The target is a Tsi6 family immunity protein from Vandammella animalimorsus.

Target sequence: MIIEDLLTAIAKAKEMTEFRLNVNRNYGVYIHAKEQLENMQDAVAGKISIDGLVIDIGIMAVKELEASDPEYADALSLAAYLFKQWFSRMS

Starting minibinder sequence: MEEEETEKKIKKVLKEFGLSDEELGVEQMDEESKRILAEFADSEEAKRLLEISKGKSKEEVRELLLDVVAEHSSTYRAERLLKGESQ

Co-folded model of the target and the binder:
Amino acid sequence: MIIEDLLTAIAKAKEMTEFRLNVNRNYGVYIHAKEQLENMQDAVAGKISIDGLVIDIGIMAVKELEASDPEYADALSLAAYLFKQWFSRMS
Amino acid sequence: MEEEETEKKIKKVLKEFGLSDEELGVEQMDEESKRILAEFADSEEAKRLLEISKGKSKEEVRELLLDVVAEHSSTYRAERLLKGESQ
């Protein structure tokens, strides 16, 4: 796995999340995704510890977004998947 | 062919976790979700989840199982996207 692909996927998902937050600031799904994507980016950059870090935006994407917003569900699922691959190498 | 085997494995999961078809919503699941659940039935993941689920309510156990299905579905979605990127 290329770490640049992971960082690109996180950045894309963050961009899509920010766009949606500009439309609906109070939707808990978007707020949750932003927080987790920020934590993922910080973990990859070494700014925070991975100990106890829980990432569930892939689950949320399927449960909340798959039918209504498949492009966004795709982006979240890809970022979560690549992060899990990176995370498993660090363990 | 394998529809009967899938149904048997889903019934096994339901029995082990103490849920009915209706409580988990099996009839509302698409075929991919049913296959995920059936493959989960004999896995090491299922053994671990059984230990975690002890002492939890039926609603908590239901949510744990649905999260497992969703996580595997999300993984399959990502894998399909990556295969499409190679073109």

Every structure and outcome here comes from a computed prediction, not from a laboratory measurement.

## Variant 1: R77K

The R77K form of the binder is predicted to grip the target about as tightly as the starting design, our first baseline. In the binder's fourth helix, R77 forms salt bridges with target E66 and D74 and rests against target E66 and S77. Lysine keeps only the contacts with E66. A long, positive side chain seems sufficient here, even when it no longer pairs with both acids. R77 stays.

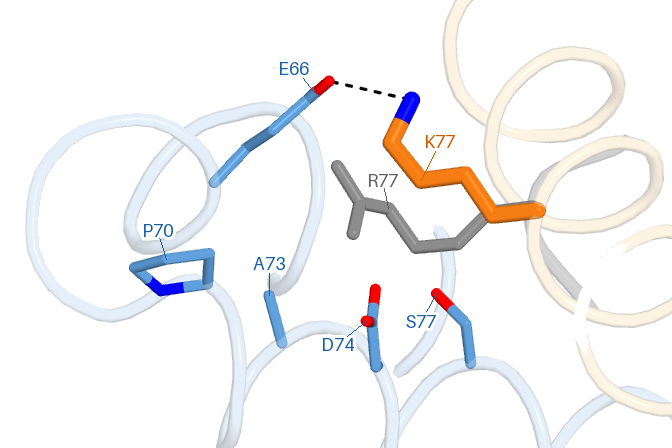
R77K beside target E66, P70, A73, D74 and S77, with the old side chain gray, the new one orange and the target's residues blue. In every panel, a dashed line is a polar contact in that particular model; the discussion ignores those that don't recur across predictions.

## Variant 2: E79L

Carrying E79L, the binder roughly matches the baseline in predicted binding. Glutamate and leucine both lean on target Y81 from this position in helix 4. The aromatic ring apparently accepts either the carbon stem of glutamate or a fully nonpolar neighbor, so the charge seems to matter little. The substitution is not kept.

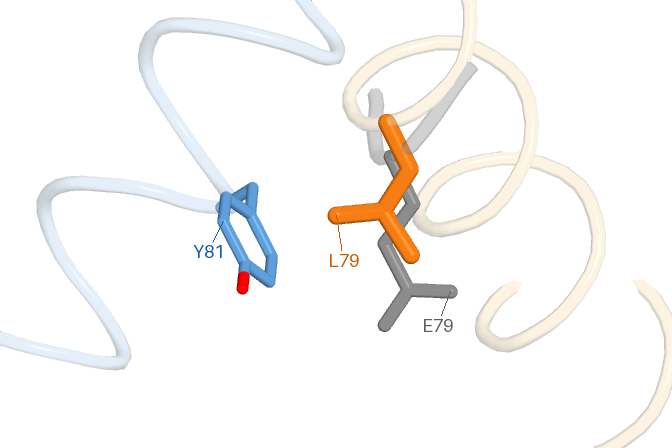
E79L beside target Y81.

## Variant 3: A78Y

Should A78Y be adopted, the target is expected to be held far more weakly. Binder A78, in helix 4, sets its methyl group against target L78 and Y81. With tyrosine there is no reliable placement of the binder, so we have no new contacts to read. The likely explanation is that the helices approach too closely to admit a ring. A78 stays.

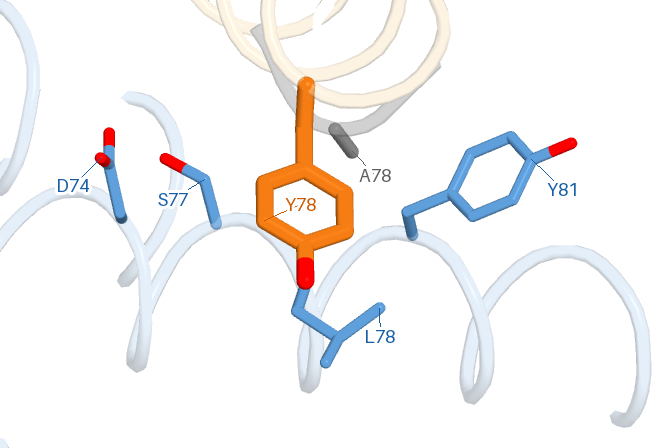
A78Y with target D74, S77, L78 and Y81.

## Variant 4: A78I

In this binder, A78I sharply reduces predicted binding. Alanine's fit against target L78 and Y81 again gives way to an uncertain complex. Isoleucine would suit these neighbors chemically, but it is larger and branches close to the backbone, which suggests that space matters more here than added hydrophobicity. The baseline is unchanged.

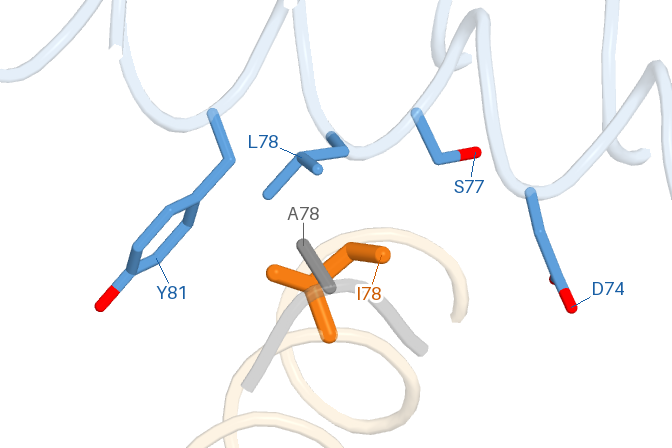
A78I with target D74, S77, L78 and Y81.

## Variant 5: E71I

The E71I form is predicted to grip the target far less tightly. Binder E71 does two jobs in helix 4: it lies against target I59, and its carboxylate pairs with target K84. Isoleucine preserves the I59 contact but offers K84 nothing. Leaving that lysine without a partner plausibly accounts for the drop, and E71 stays.

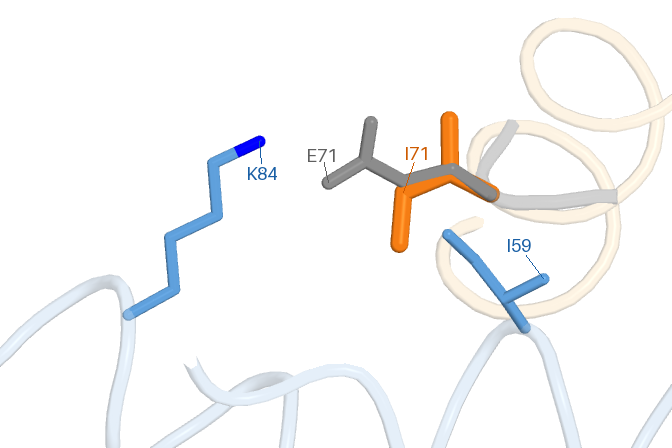
E71I with target I59 and K84.

## Variant 6: A70L

With A70L, the binder falls short of the baseline in modelled binding. Binder A70, in helix 4, nestles among target I59, V62 and K63. Leucine touches the same residues, but the salt bridges from binder E63 and D67 to target K63 disappear. Its bulk may disturb that lysine, so the cost of a substitution can fall on its neighbors. A70 is retained.

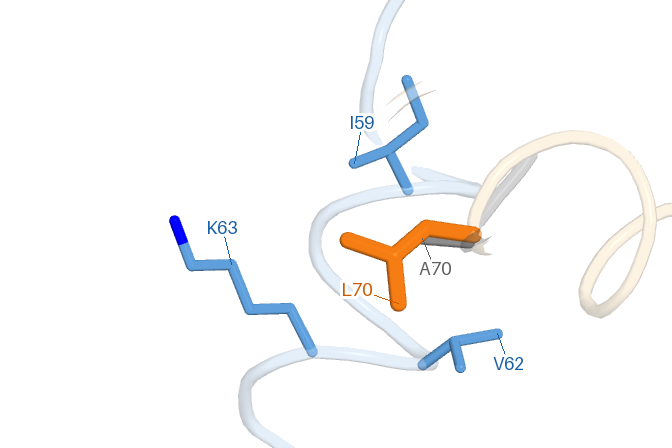
A70L with target I59, V62 and K63.

## Variant 7: S73K

Should S73K be adopted, the target is expected to be held more tightly. Binder S73, in helix 4, contacts only target V62. Lysine keeps that contact and adds a salt bridge to target E66. Meanwhile, binder R77 stops resting against E66, while still pairing with its charge, and gains a hydrogen bond to the backbone of target P70. The added charge pair is the likeliest source of the gain. S73K is carried into the new baseline.

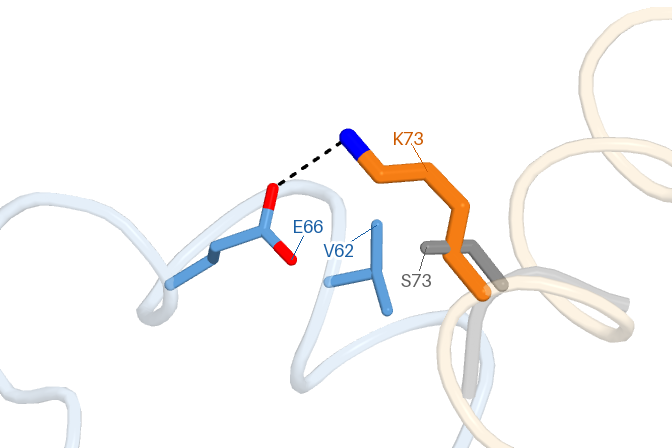
S73K with target V62 and E66.

## Variant 8: A70G

In the new baseline, A70G reduces predicted binding. Where binder A70 fits against target I59, V62 and K63, glycine only grazes I59 and V62. Removing the methyl group probably leaves a gap, and glycine also tends to destabilize helices. With both a larger and a smaller residue faring worse, alanine appears well sized for the site and is kept.

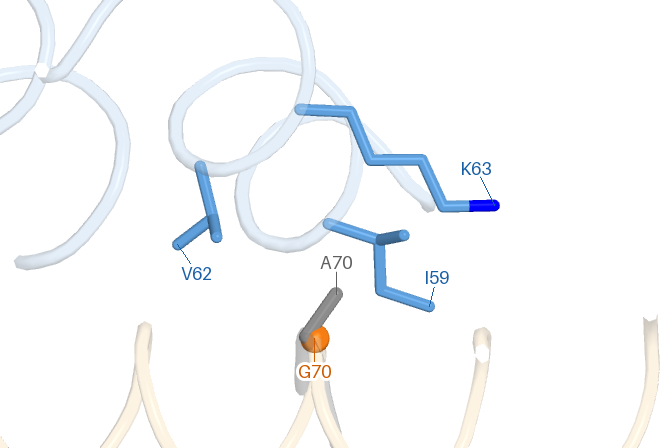
A70G with target I59, V62 and K63.

## Variant 9: E71Y

The E71Y form is computed to grip the target about as tightly as the baseline. Tyrosine gives up the salt bridge to target K84, yet lies against both K84 and target I59. This refines the lesson of E71I: the position seems to need some engagement with K84, whether through a charge pair or a ring alongside the lysine. E71 remains.

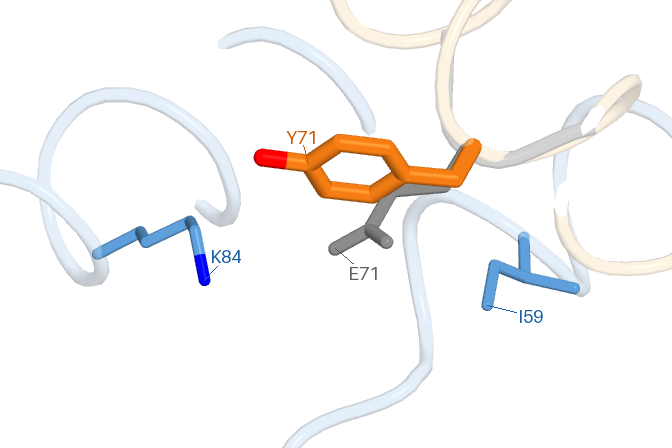
E71Y with target I59 and K84.

## Variant 10: Q87N

Carrying Q87N, the binder is about level with the baseline in predicted binding. Q87 ends the binder's C-terminal loop and only brushes target D74, while the shorter asparagine makes no lasting contact. So faint a touch appears to cost little when it goes. Q87 stays.

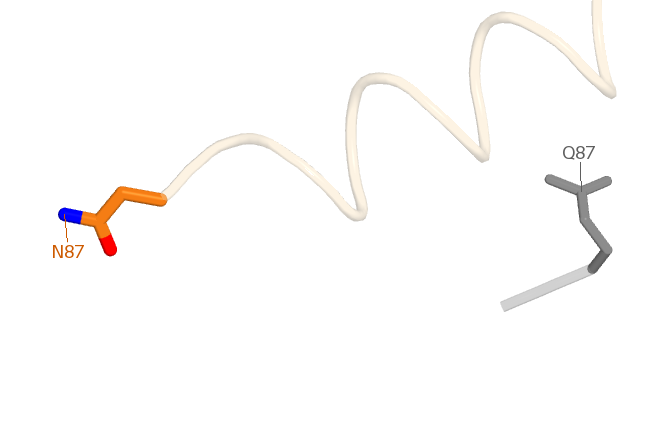
Q87N, with the old binder laid onto the new pose and no target residue near enough to draw.

## Variant 11: S86P

With S86P adopted, the target is expected to be held more tightly. Neither serine nor proline makes a persistent target contact from this position in the binder's terminal loop, so direct contacts do not explain the gain. Proline restricts backbone motion and might steady the tail, but that is conjecture. S86P joins S73K in the baseline.

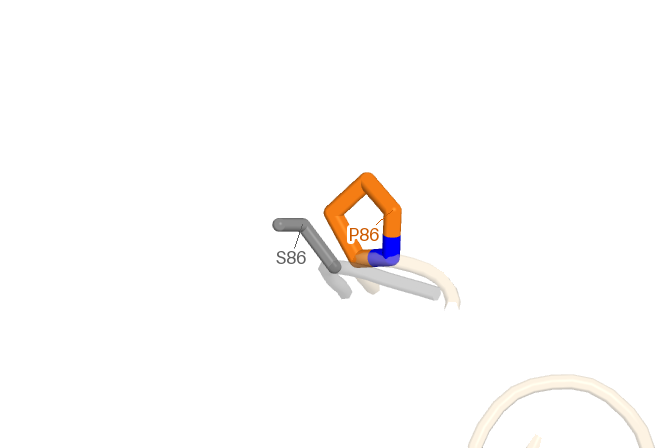
S86P, with no target residue near enough to draw.

## Variant 12: R77V

In this binder, R77V weakens predicted binding. In the current baseline, binder R77 stretches across target E66, A73, D74 and S77, forming salt bridges with both acids. Valine touches only D74 and S77 and has no charge to pair, and binder Q87 also loses its contact with target D74. Since lysine was tolerated earlier, reach and positive charge are probably what count. R77 is kept.

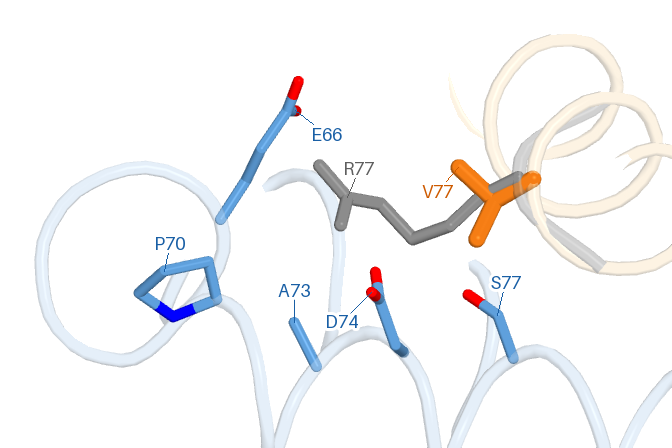
R77V with target E66, P70, A73, D74 and S77.

## Variant 13: A78Y

The A78Y form of the current baseline is predicted to grip the target far less tightly. As before, replacing the methyl group that meets target L78 and Y81 leaves no trustworthy arrangement of the complex. K73 and P86 in the binder apparently do nothing to make room for a ring, and A78 stays.

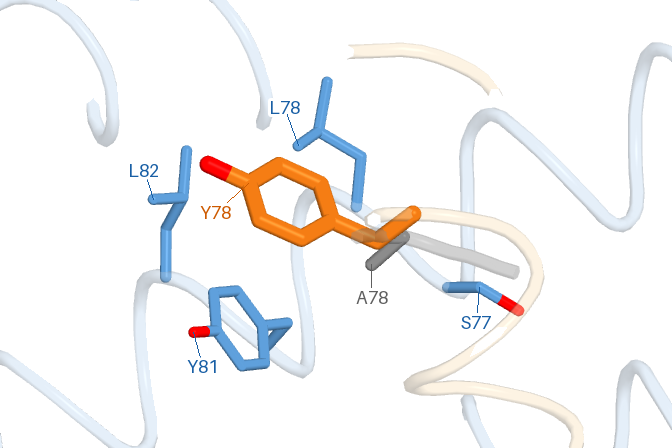
A78Y with target S77, L78, Y81 and L82.

## Variant 14: Q87K

Bearing Q87K, the binder underperforms the baseline in modelled binding. In this baseline, which contains P86, binder Q87 rests against target D74. Lysine might seem a natural partner for that acid, but it forms no salt bridge and merely skims target P70. The D74 contact is fuller now than when Q87N was tolerated, which may be why losing it matters. Q87 is retained.

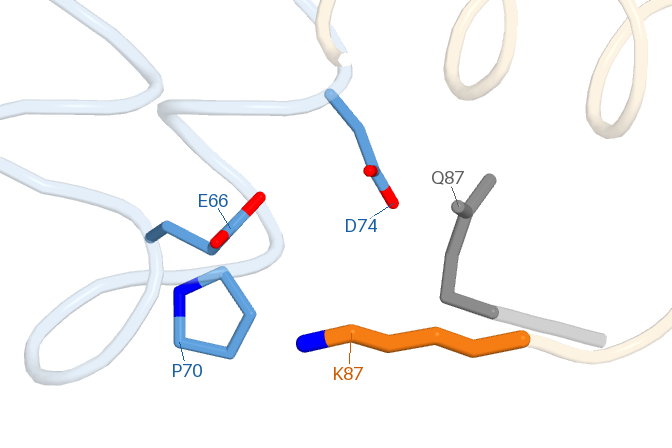
Q87K with target E66, P70 and D74.

## Variant 15: S74Q

Should S74Q be adopted, the predicted hold on the target becomes far weaker. Binder S74, in helix 4, sits against target G58 and hydrogen bonds to both the G58 backbone and target S77. Glutamine bonds to the backbones of target G58 and I59 and still touches G58 and S77, but the S77 hydrogen bond is gone, as is the contact of binder Q87 with target D74. A glycine lets a partner helix come very close, so glutamine is probably too large despite its added bond. S74 stays.

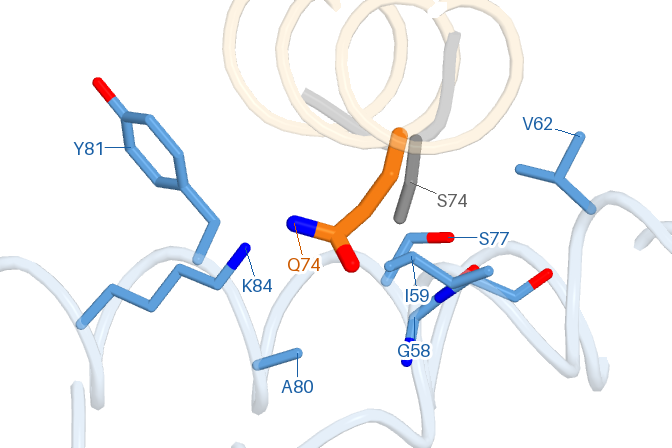
S74Q with target G58, I59, V62, S77, A80, Y81 and K84.

## Variant 16: L82Y

In this binder, L82Y greatly reduces predicted binding. Binder L82, late in helix 4, makes nonpolar contact with target L78 and Y81. Tyrosine keeps both, reaches target D5 and L82, and hydrogen bonds to D5. Elsewhere, binder A78 gains contact with target S77, while binder Q87 leaves target D74. The contacts do not readily explain so large a drop, though fitting the ring may shift the helix unfavorably. The binder keeps L82.

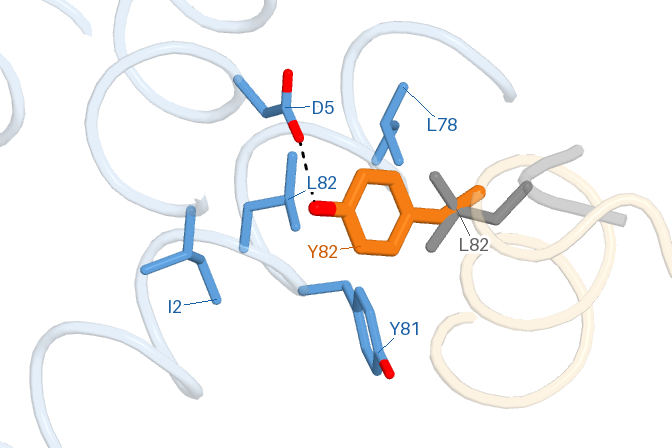
L82Y with target I2, D5, L78, Y81 and L82.

## Variant 17: S74D

The S74D form is predicted to grip the target far less tightly. Aspartate touches target G58, V62 and S77 and keeps the hydrogen bond to S77, but loses serine's bond to the G58 backbone. Binder D67, A78 and Q87 also lose their contacts with target I59, L78 and D74, respectively. Together with S74Q, this suggests a cramped site suited to a small hydroxyl group, where burying a charge may carry a further penalty. S74 stays.

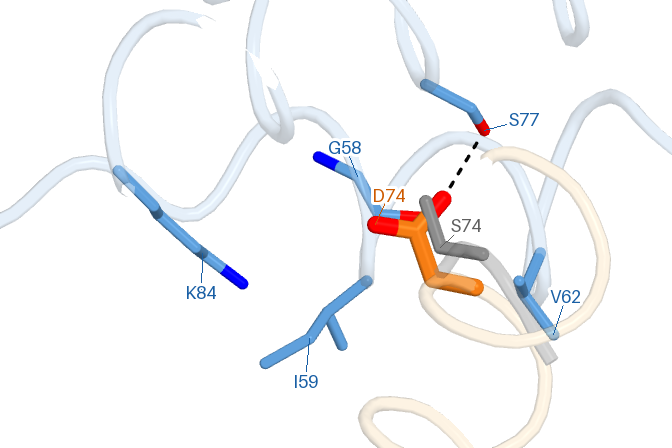
S74D with target G58, I59, V62, S77 and K84.

## The resulting design

The best design carries S73K and S86P. It is predicted to bind far better than the starting design, and its interface is modelled with confidence.

Final sequence: MEEEETEKKIKKVLKEFGLSDEELGVEQMDEESKRILAEFADSEEAKRLLEISKGKSKEEVRELLLDVVAEHKSTYRAERLLKGEPQ

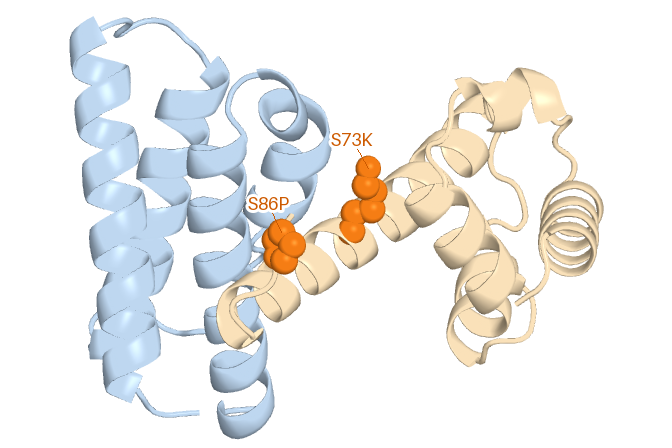
The whole final complex, with the target pale blue, the binder pale orange and the side chains changed by S73K and S86P as orange spheres.

## What this target wants

The predictions favor a helix lying close against the target, with small side chains at the heart of the interface. Binder A70 fits among target I59, V62 and K63, binder S74 hydrogen bonds to target G58 and S77, and binder A78 meets target L78 and Y81. Leucine at binder position 82 covers that same nonpolar patch, while position 79 accepts glutamate or leucine.

Around this center, they favor complementary charges. Long, positive side chains at binder positions 73 and 77 face the acidic patch of target E66 and D74, and binder E63 and D67 pair with target K63. Binder position 71 appears to need a side chain that engages target K84, as glutamate and tyrosine both do. In the binder's tail, proline at 86 is favored despite having no steady contact of its own.

The changes to avoid, by these predictions, are larger residues at binder positions 70, 74 and 78, glycine at 70, isoleucine at 71, valine at 77, tyrosine at 82 and lysine at 87. Preserving the close fit of the helix is favored over adding bulk for the sake of more contacts.